How can a small helical protein cover exposed hydrophobic side chains while accommodating the polar groups around them? That is the problem at this site on the translation initiation factor IF-2 N-terminal domain-containing protein of Francisella tularensis, where valine, isoleucine, methionine and phenylalanine lie beside charged residues and amides.

The target sequence, which may be one domain of the protein: AKKGNLKAPKVKKQEFPKPVENTVRTVEIHEGLTVSELAQKMAVKGAEIVQVLFNMGVMATINPSLDQDTAILIVEEMGHKYTLH

The starting design, a minibinder of 74 residues: MSRQERLRRAFDRLARRLERVARAAGSPAELRGVRFVIEVLTEDIERDPVVPRSDLRFLRKMIRFFERRRRAMQ

Structure prediction before any mutation:
Amino acid sequence: AKKGNLKAPKVKKQEFPKPVENTVRTVEIHEGLTVSELAQKMAVKGAEIVQVLFNMGVMATINPSLDQDTAILIVEEMGHKYTLH
Amino acid sequence: MSRQERLRRAFDRLARRLERVARAAGSPAELRGVRFVIEVLTEDIERDPVVPRSDLRFLRKMIRFFERRRRAMQ
């Protein structure tokens, strides 16, 4: 305990607050929700959303407005919850 | 020329190439989607002029997607 005490303790306390990939948000999904709005609600860049869409194979339906099903998929893929409105 | 400017020029070149291959091998809906993707990425860069390497990788991935399809159309 004494020897490891010198160096190890400083690293665990508050020095290691994780970057926030575990913050779960509840996103309200409404008709006409845009990529920009969704990015804002999830605190990510629009670039991340369009990348998710491409990786899912939905390139043909990428547009500024998201249909509800697509928005749900994005929200879930990025680790969030949603409510439908 | 700064590194940021070199990355921006690389972005612009890849974006033009992506639009070209999508026009050649994509459906009209896919071309519209490609144009929107480019718009989204460009807006991010205009707000913060650092071009992320991940954006360049993403453009290259999309180019390869359409290029592979183009080869299959032969």

All structures and outcomes here are computed predictions, and real binding may differ.

The binder faces the target with its second and third helices. Each mutant is made from, and compared with, the best design so far, called the reference. Substitutions are always in the binder, and target residues are identified as such.

## Position 36

What does Phe36Leu do in helix 2?

The modelled interface deteriorates. Phe36 lies against target Val35, Ile62, Asn63 and Pro64, whereas leucine reaches only Ile62 of that group. Binder Val40 picks up target Val35, but this apparently cannot replace the broad ring. The starting design remains the reference.

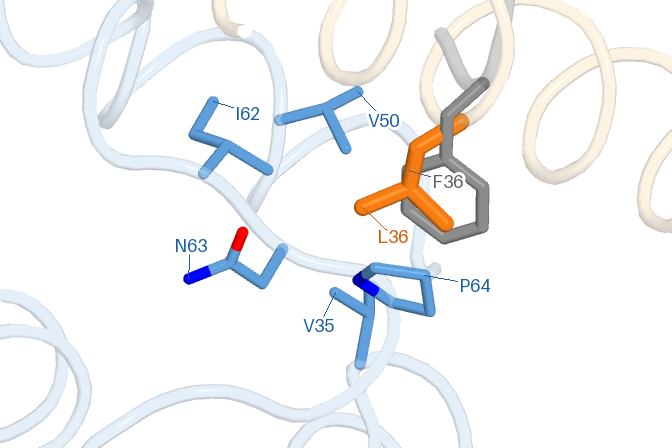
Phe36Leu beside target Val35, Ile62, Asn63 and Pro64, with the old side chain gray, the new one orange and target residues blue. In every panel, a dashed line is a polar contact in that particular model; a bond that most other predictions lack is treated as absent in the text.

## Positions 29, 61 and 62

What happens when Ala29Tyr in helix 2 joins Lys61Val and Met62Phe in helix 3?

The predicted loss is large. In the reference, Ala29 touches target Ala60, Lys61 and Met62 rest against target Phe54, and Met62 also meets target Met59. The mutant cannot be placed reliably on the target, and no single substitution can be blamed.

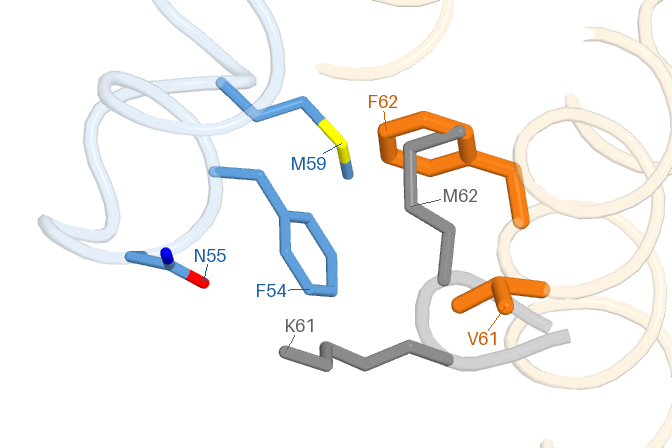
Met62Phe and Lys61Val with target Phe54, Asn55 and Met59.

## Position 58

How does Phe58Trp fare in helix 3?

It gives a far poorer predicted binder. Phe58 sits among target Val50, Gln51 and Phe54, but with tryptophan no dependable complex emerges. The larger indole may not fit the space that a phenyl ring occupies, and Phe58 stays.

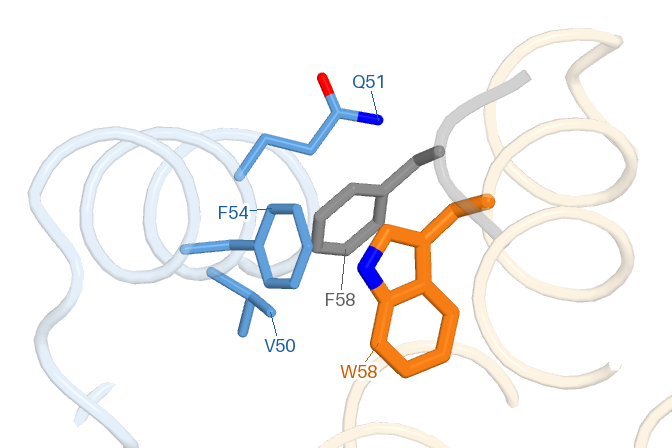
Phe58Trp with target Val50, Gln51 and Phe54.

## Position 37

What follows from Val37Leu in helix 2?

The modelled interface deteriorates sharply. Valine contacts target Val50 and Ile62, while leucine keeps only the former, and binder Phe58 loses target Val50 as well. The longer side chain probably disturbs the packing around it, and the reference is unchanged.

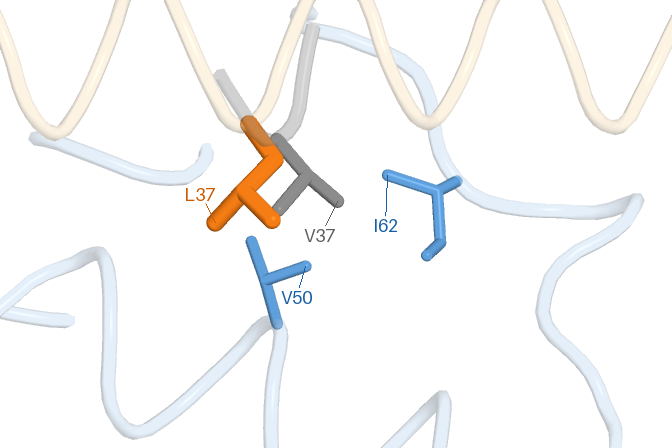
Val37Leu with target Val50 and Ile62.

## Positions 41, 44 and 54

What comes of Leu41His and Asp44Glu in helix 2, with Ser54Arg in helix 3?

This is a better predicted binder, and it becomes the reference. His41 keeps leucine's contact with target Ala47 and adds a hydrogen bond to target Gln51. Where Asp44 leans only on target Lys45, Glu44 also reaches target Ala47 and hydrogen-bonds to the backbone of target Gly46 and Ala47. Arg54, like serine before it, only grazes target Gln51.

Elsewhere, Val40 gains target Ala47, Asp55 hydrogen-bonds to target Gln51, and Phe58 loses target Val50. A carboxylate suits the free backbone NH groups at the start of a helix, which may help here, but the substitutions cannot be credited separately.

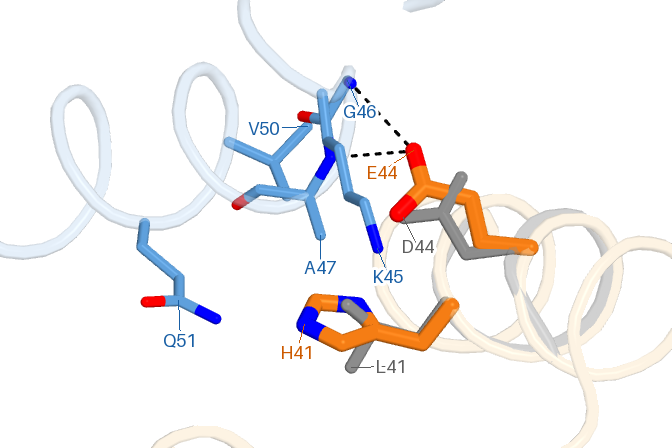
Asp44Glu and Leu41His with target Lys45, Gly46, Ala47 and Gln51.

## Positions 41, 44 and 58

How does the new reference respond to His41Met, Glu44Tyr and Phe58Ile?

It suffers a large predicted loss, and the mutant has no trustworthy placement. The substitutions remove the groups that hydrogen-bond to target Gln51, Gly46 and Ala47, along with the ring lying on target Gln51 and Phe54. Any of these removals could matter.

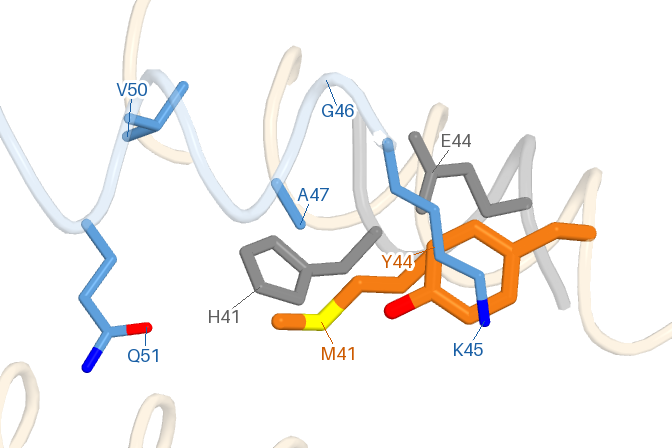
Glu44Tyr and His41Met with target Lys45, Gly46, Ala47 and Gln51.

## Position 37 again

What is the effect of Val37Ala?

The mutant is a poorer predicted binder. Alanine only brushes target Val50 and gives up target Ile62, although binder Phe58 regains target Val50. Since both a larger and a smaller side chain do worse, valine seems to match the available space.

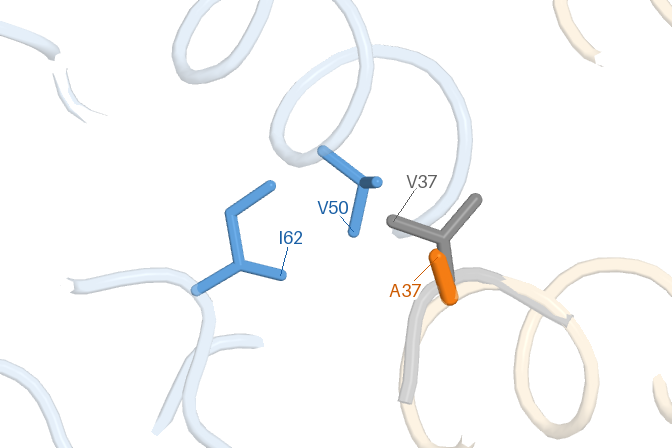
Val37Ala with target Val50 and Ile62.

## Position 70

What does Arg70Leu do near the end of helix 3?

It brings a large predicted loss. Arg70 has no consistent contact with the target, yet the mutant cannot be docked with confidence. The contacts do not explain this result, and arginine is retained.

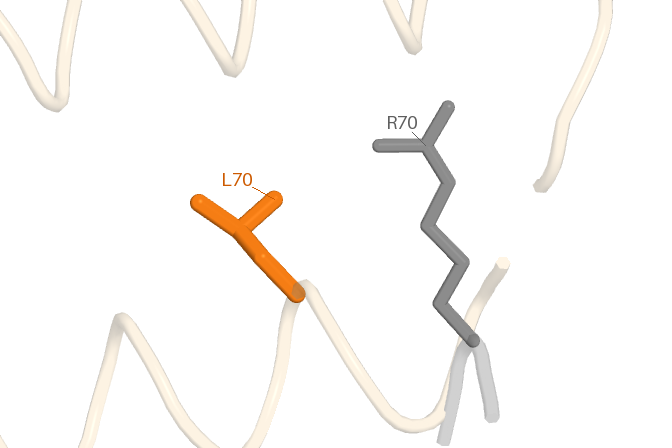
Arg70Leu, with the mutant laid onto the reference's pose and no target residue close enough to draw.

## Position 65

How does Phe65Trp in helix 3 compare?

The modelled interface is about as good as before. Tryptophan keeps phenylalanine's contact with target Phe54 and extends to target Met59. There appears to be room for the larger ring, but the added contact brings no clear benefit, so Phe65 stays.

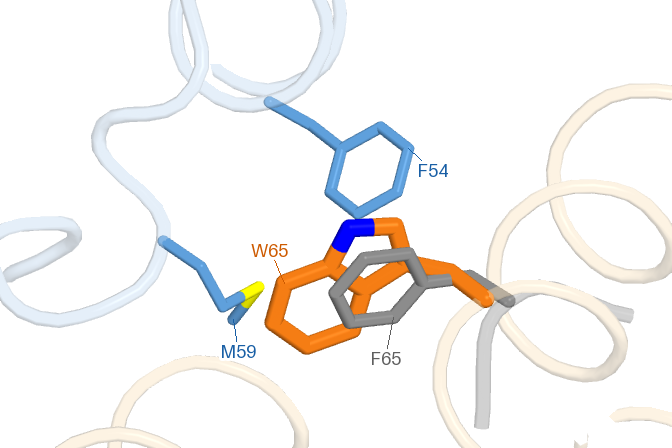
Phe65Trp with target Phe54 and Met59.

## Positions 30, 36 and 61

What results from combining Glu30Gln and Phe36Trp in helix 2 with Lys61Met in helix 3?

The result is a far poorer predicted binder with no reliable bound arrangement. In the reference, Glu30 touches target Met59, and Phe36 covers target Val35, Val50, Asn63 and Pro64. Lys61 lies along target Phe54 and hydrogen-bonds to target Asn55. Crowding by tryptophan or removal of the lysine's amine could contribute.

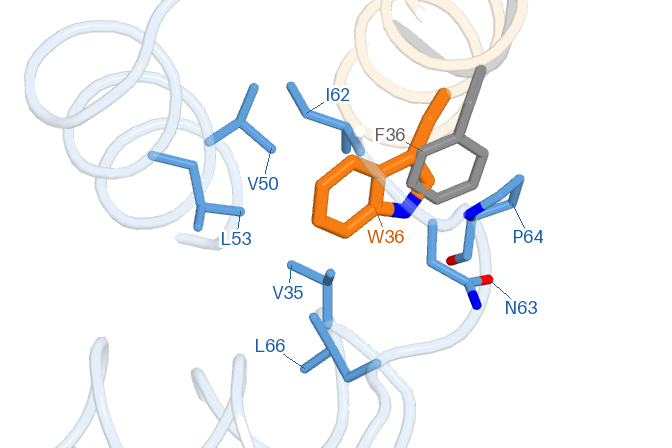
Phe36Trp with target Val35, Val50, Ile62, Asn63 and Pro64.

## Position 36 again

How does Phe36Leu behave with His41, Glu44 and Arg54 present?

The modelled interface deteriorates greatly. Leucine contacts the target loop at Ile62, Asn63 and Pro64 but misses target Val35 and Val50, and binder Val37 loses target Ile62. Phenylalanine seems able to bridge this loop and the neighbouring helices in a way that leucine cannot.

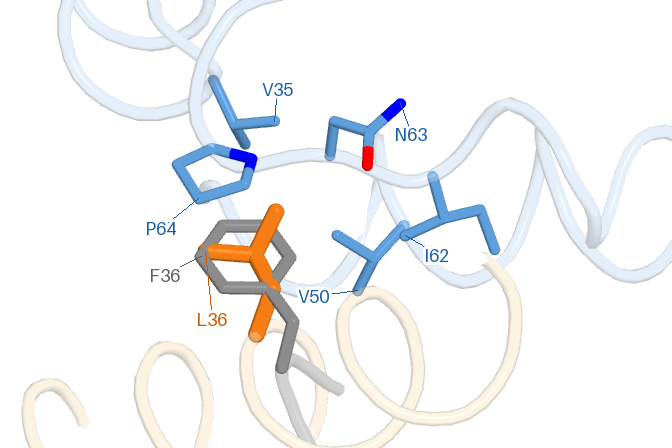
Phe36Leu with target Val35, Val50, Ile62, Asn63 and Pro64.

## Position 33

What difference does Gly33Ala make in helix 2?

The predicted gain is large, and this mutant becomes the reference. Glycine scarcely reaches target Ile62, whereas alanine nestles against target Met59 and Ile62. Binder Phe65 also gains target Met59. The added methyl group probably fills a small hydrophobic gap, and alanine's greater preference for a helix may help too.

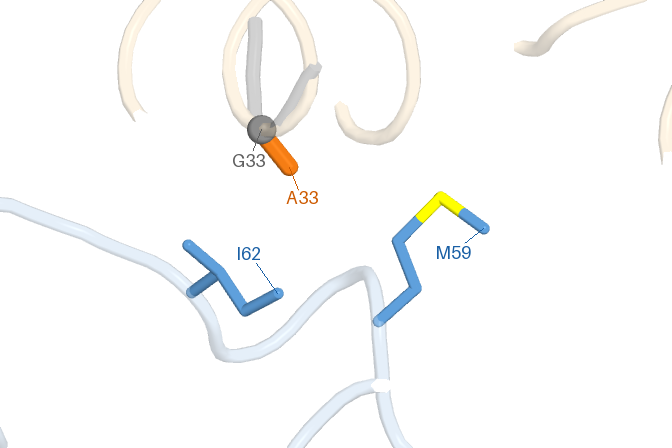
Gly33Ala with target Met59 and Ile62.

## Position 58 again

With Ala33 in place, what does Phe58Trp do?

It again causes a large predicted loss. Phe58 rests on target Gln51 and Phe54, while the tryptophan mutant finds no convincing position on the target. The same result in both backgrounds suggests a local limit on ring size or shape.

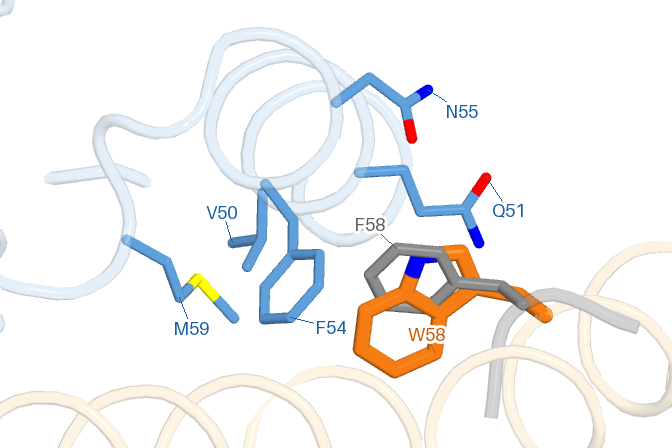
Phe58Trp with target Val50, Gln51, Phe54, Asn55 and Met59.

## Positions 36, 61 and 62

How do Phe36Trp, Lys61Arg and Met62Leu fare together?

They make a far poorer predicted binder whose placement is uncertain. Each preserves a chemical class but changes the shape presented to the target: position 36 toward target Val35, Val50, Asn63 and Pro64, position 61 toward target Phe54 and Asn55, and position 62 toward target Phe54 and Met59. Phe36Trp is a recurring suspect, but it is not isolated here.

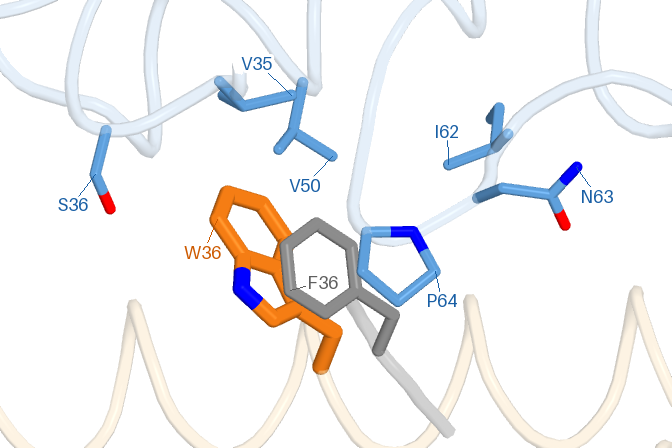
Phe36Trp with target Val35, Ser36, Val50, Ile62, Asn63 and Pro64.

## Positions 36, 41 and 44

What happens with Phe36Leu, His41Phe and Glu44Asp along helix 2?

The modelled interface deteriorates severely. Leu36 again misses target Val35 and Val50. Phe41 touches target Ala47 and Val50 but cannot make histidine's hydrogen bond to target Gln51. Asp44 keeps the backbone hydrogen bonds and target Lys45, yet no longer packs against target Ala47. Val37 also loses target Ile62, and Val40 loses target Ala47. Phe36Leu is harmful alone, so the share of the other substitutions is unclear.

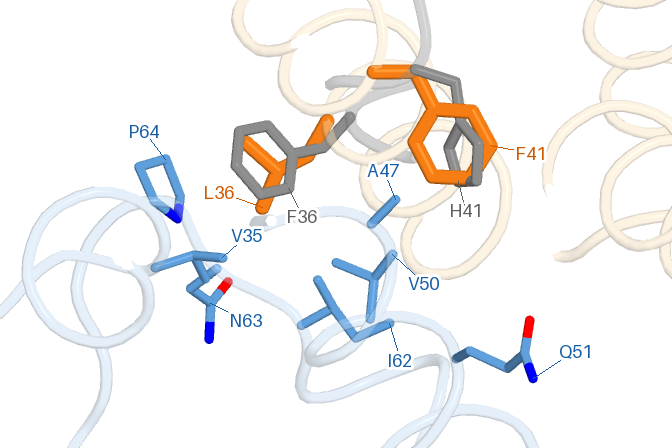
Phe36Leu and His41Phe with target Val35, Ala47, Val50, Gln51 and Ile62.

## Positions 29, 44 and 55

What is the net effect of Ala29Leu, Glu44Asp and Asp55Pro?

There is no clear predicted gain or loss, so the reference stands. Leu29 meets target Ala60 more fully than alanine does, and binder Arg32 gains target Asn63. Meanwhile, Asp44 loses the backbone hydrogen bonds and only skims target Lys45 and Ala47, and Pro55 in helix 3 gives up the hydrogen bond to target Gln51. Either the changes offset each other or these polar contacts matter little.

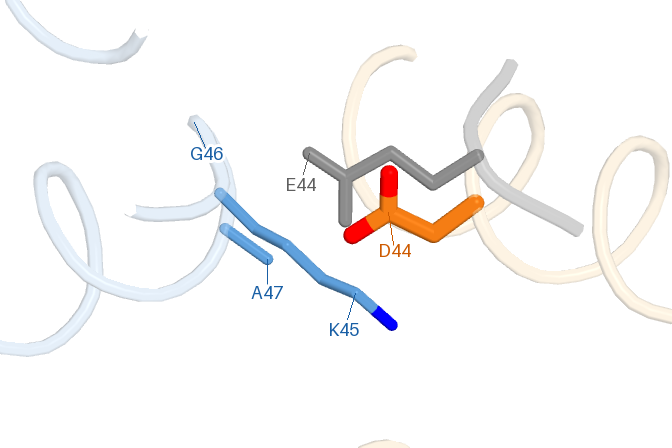
Glu44Asp with target Lys45, Gly46 and Ala47.

## Position 33 again

What follows from Ala33Tyr?

A large predicted loss follows. Tyrosine keeps alanine's contacts with target Met59 and Ile62, adds target Phe54, and hydrogen-bonds to the backbone of target Val50 and Phe54. However, Phe36 exchanges target Pro64 for target Ile62, Val37 loses target Ile62, and Val40 loses target Ala47. The bulky ring probably makes its own contacts at the cost of shifting the rest of helix 2.

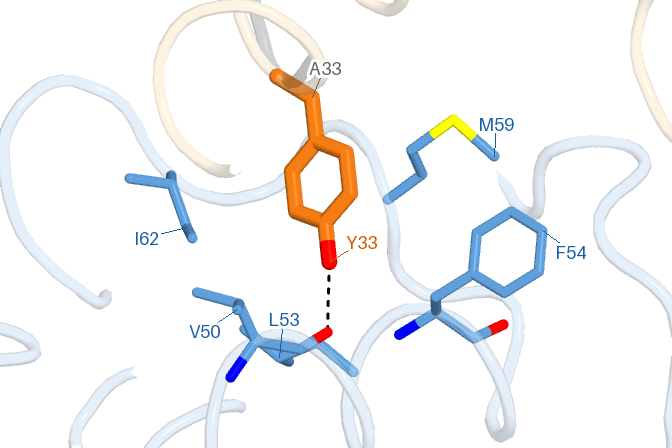
Ala33Tyr with target Val50, Phe54, Met59 and Ile62, the old binder laid onto the new pose.

## The overall best design

The best design is the Gly33Ala mutant, which also carries Leu41His, Asp44Glu and Ser54Arg. It is a far better predicted binder than the starting design, and its interface is modelled with confidence.

Its sequence: MSRQERLRRAFDRLARRLERVARAAGSPAELRAVRFVIEVHTEEIERDPVVPRRDLRFLRKMIRFFERRRRAMQ

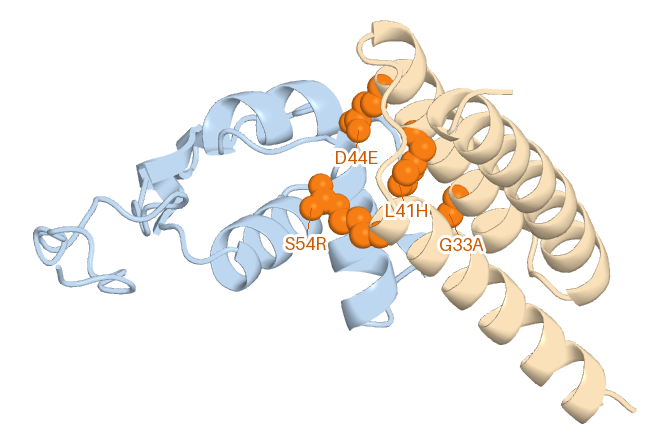
The whole final complex, with the target pale blue, the binder pale orange and the side chains that differ from the start as orange spheres.

## What does this target want from a binder?

The predictions favor closely fitted hydrophobic side chains on helix 2. Position 33 prefers alanine to glycine or tyrosine against target Met59 and Ile62. Position 36 prefers phenylalanine, spanning target Val35, Val50, Asn63 and Pro64. Position 37 prefers valine to alanine or leucine against target Val50 and Ile62, and Val40 continues this face over target Gly46 and Ala47.

On helix 3, the favored design gathers Phe58, Lys61, Met62 and Phe65 around target Phe54, while Met62, Phe65 and Phe66 cover target Met59 together with Glu30 of helix 2. Tryptophan is tolerated at position 65 but strongly disfavored at 58.

At the rim, the predictions favor polar partners, though their individual worth is less certain. His41 and Asp55 hydrogen-bond to target Gln51, Glu44 to the backbone of target Gly46 and Ala47, and Lys61 to target Asn55. In the final model, Arg54 forms a salt bridge with target Glu48.

The predictions argue against leucine at positions 36 and 37, and also at 70, despite its lack of steady target contact. They also disfavor bulk at position 33, where a side chain can add contacts of its own while its neighbours lose theirs.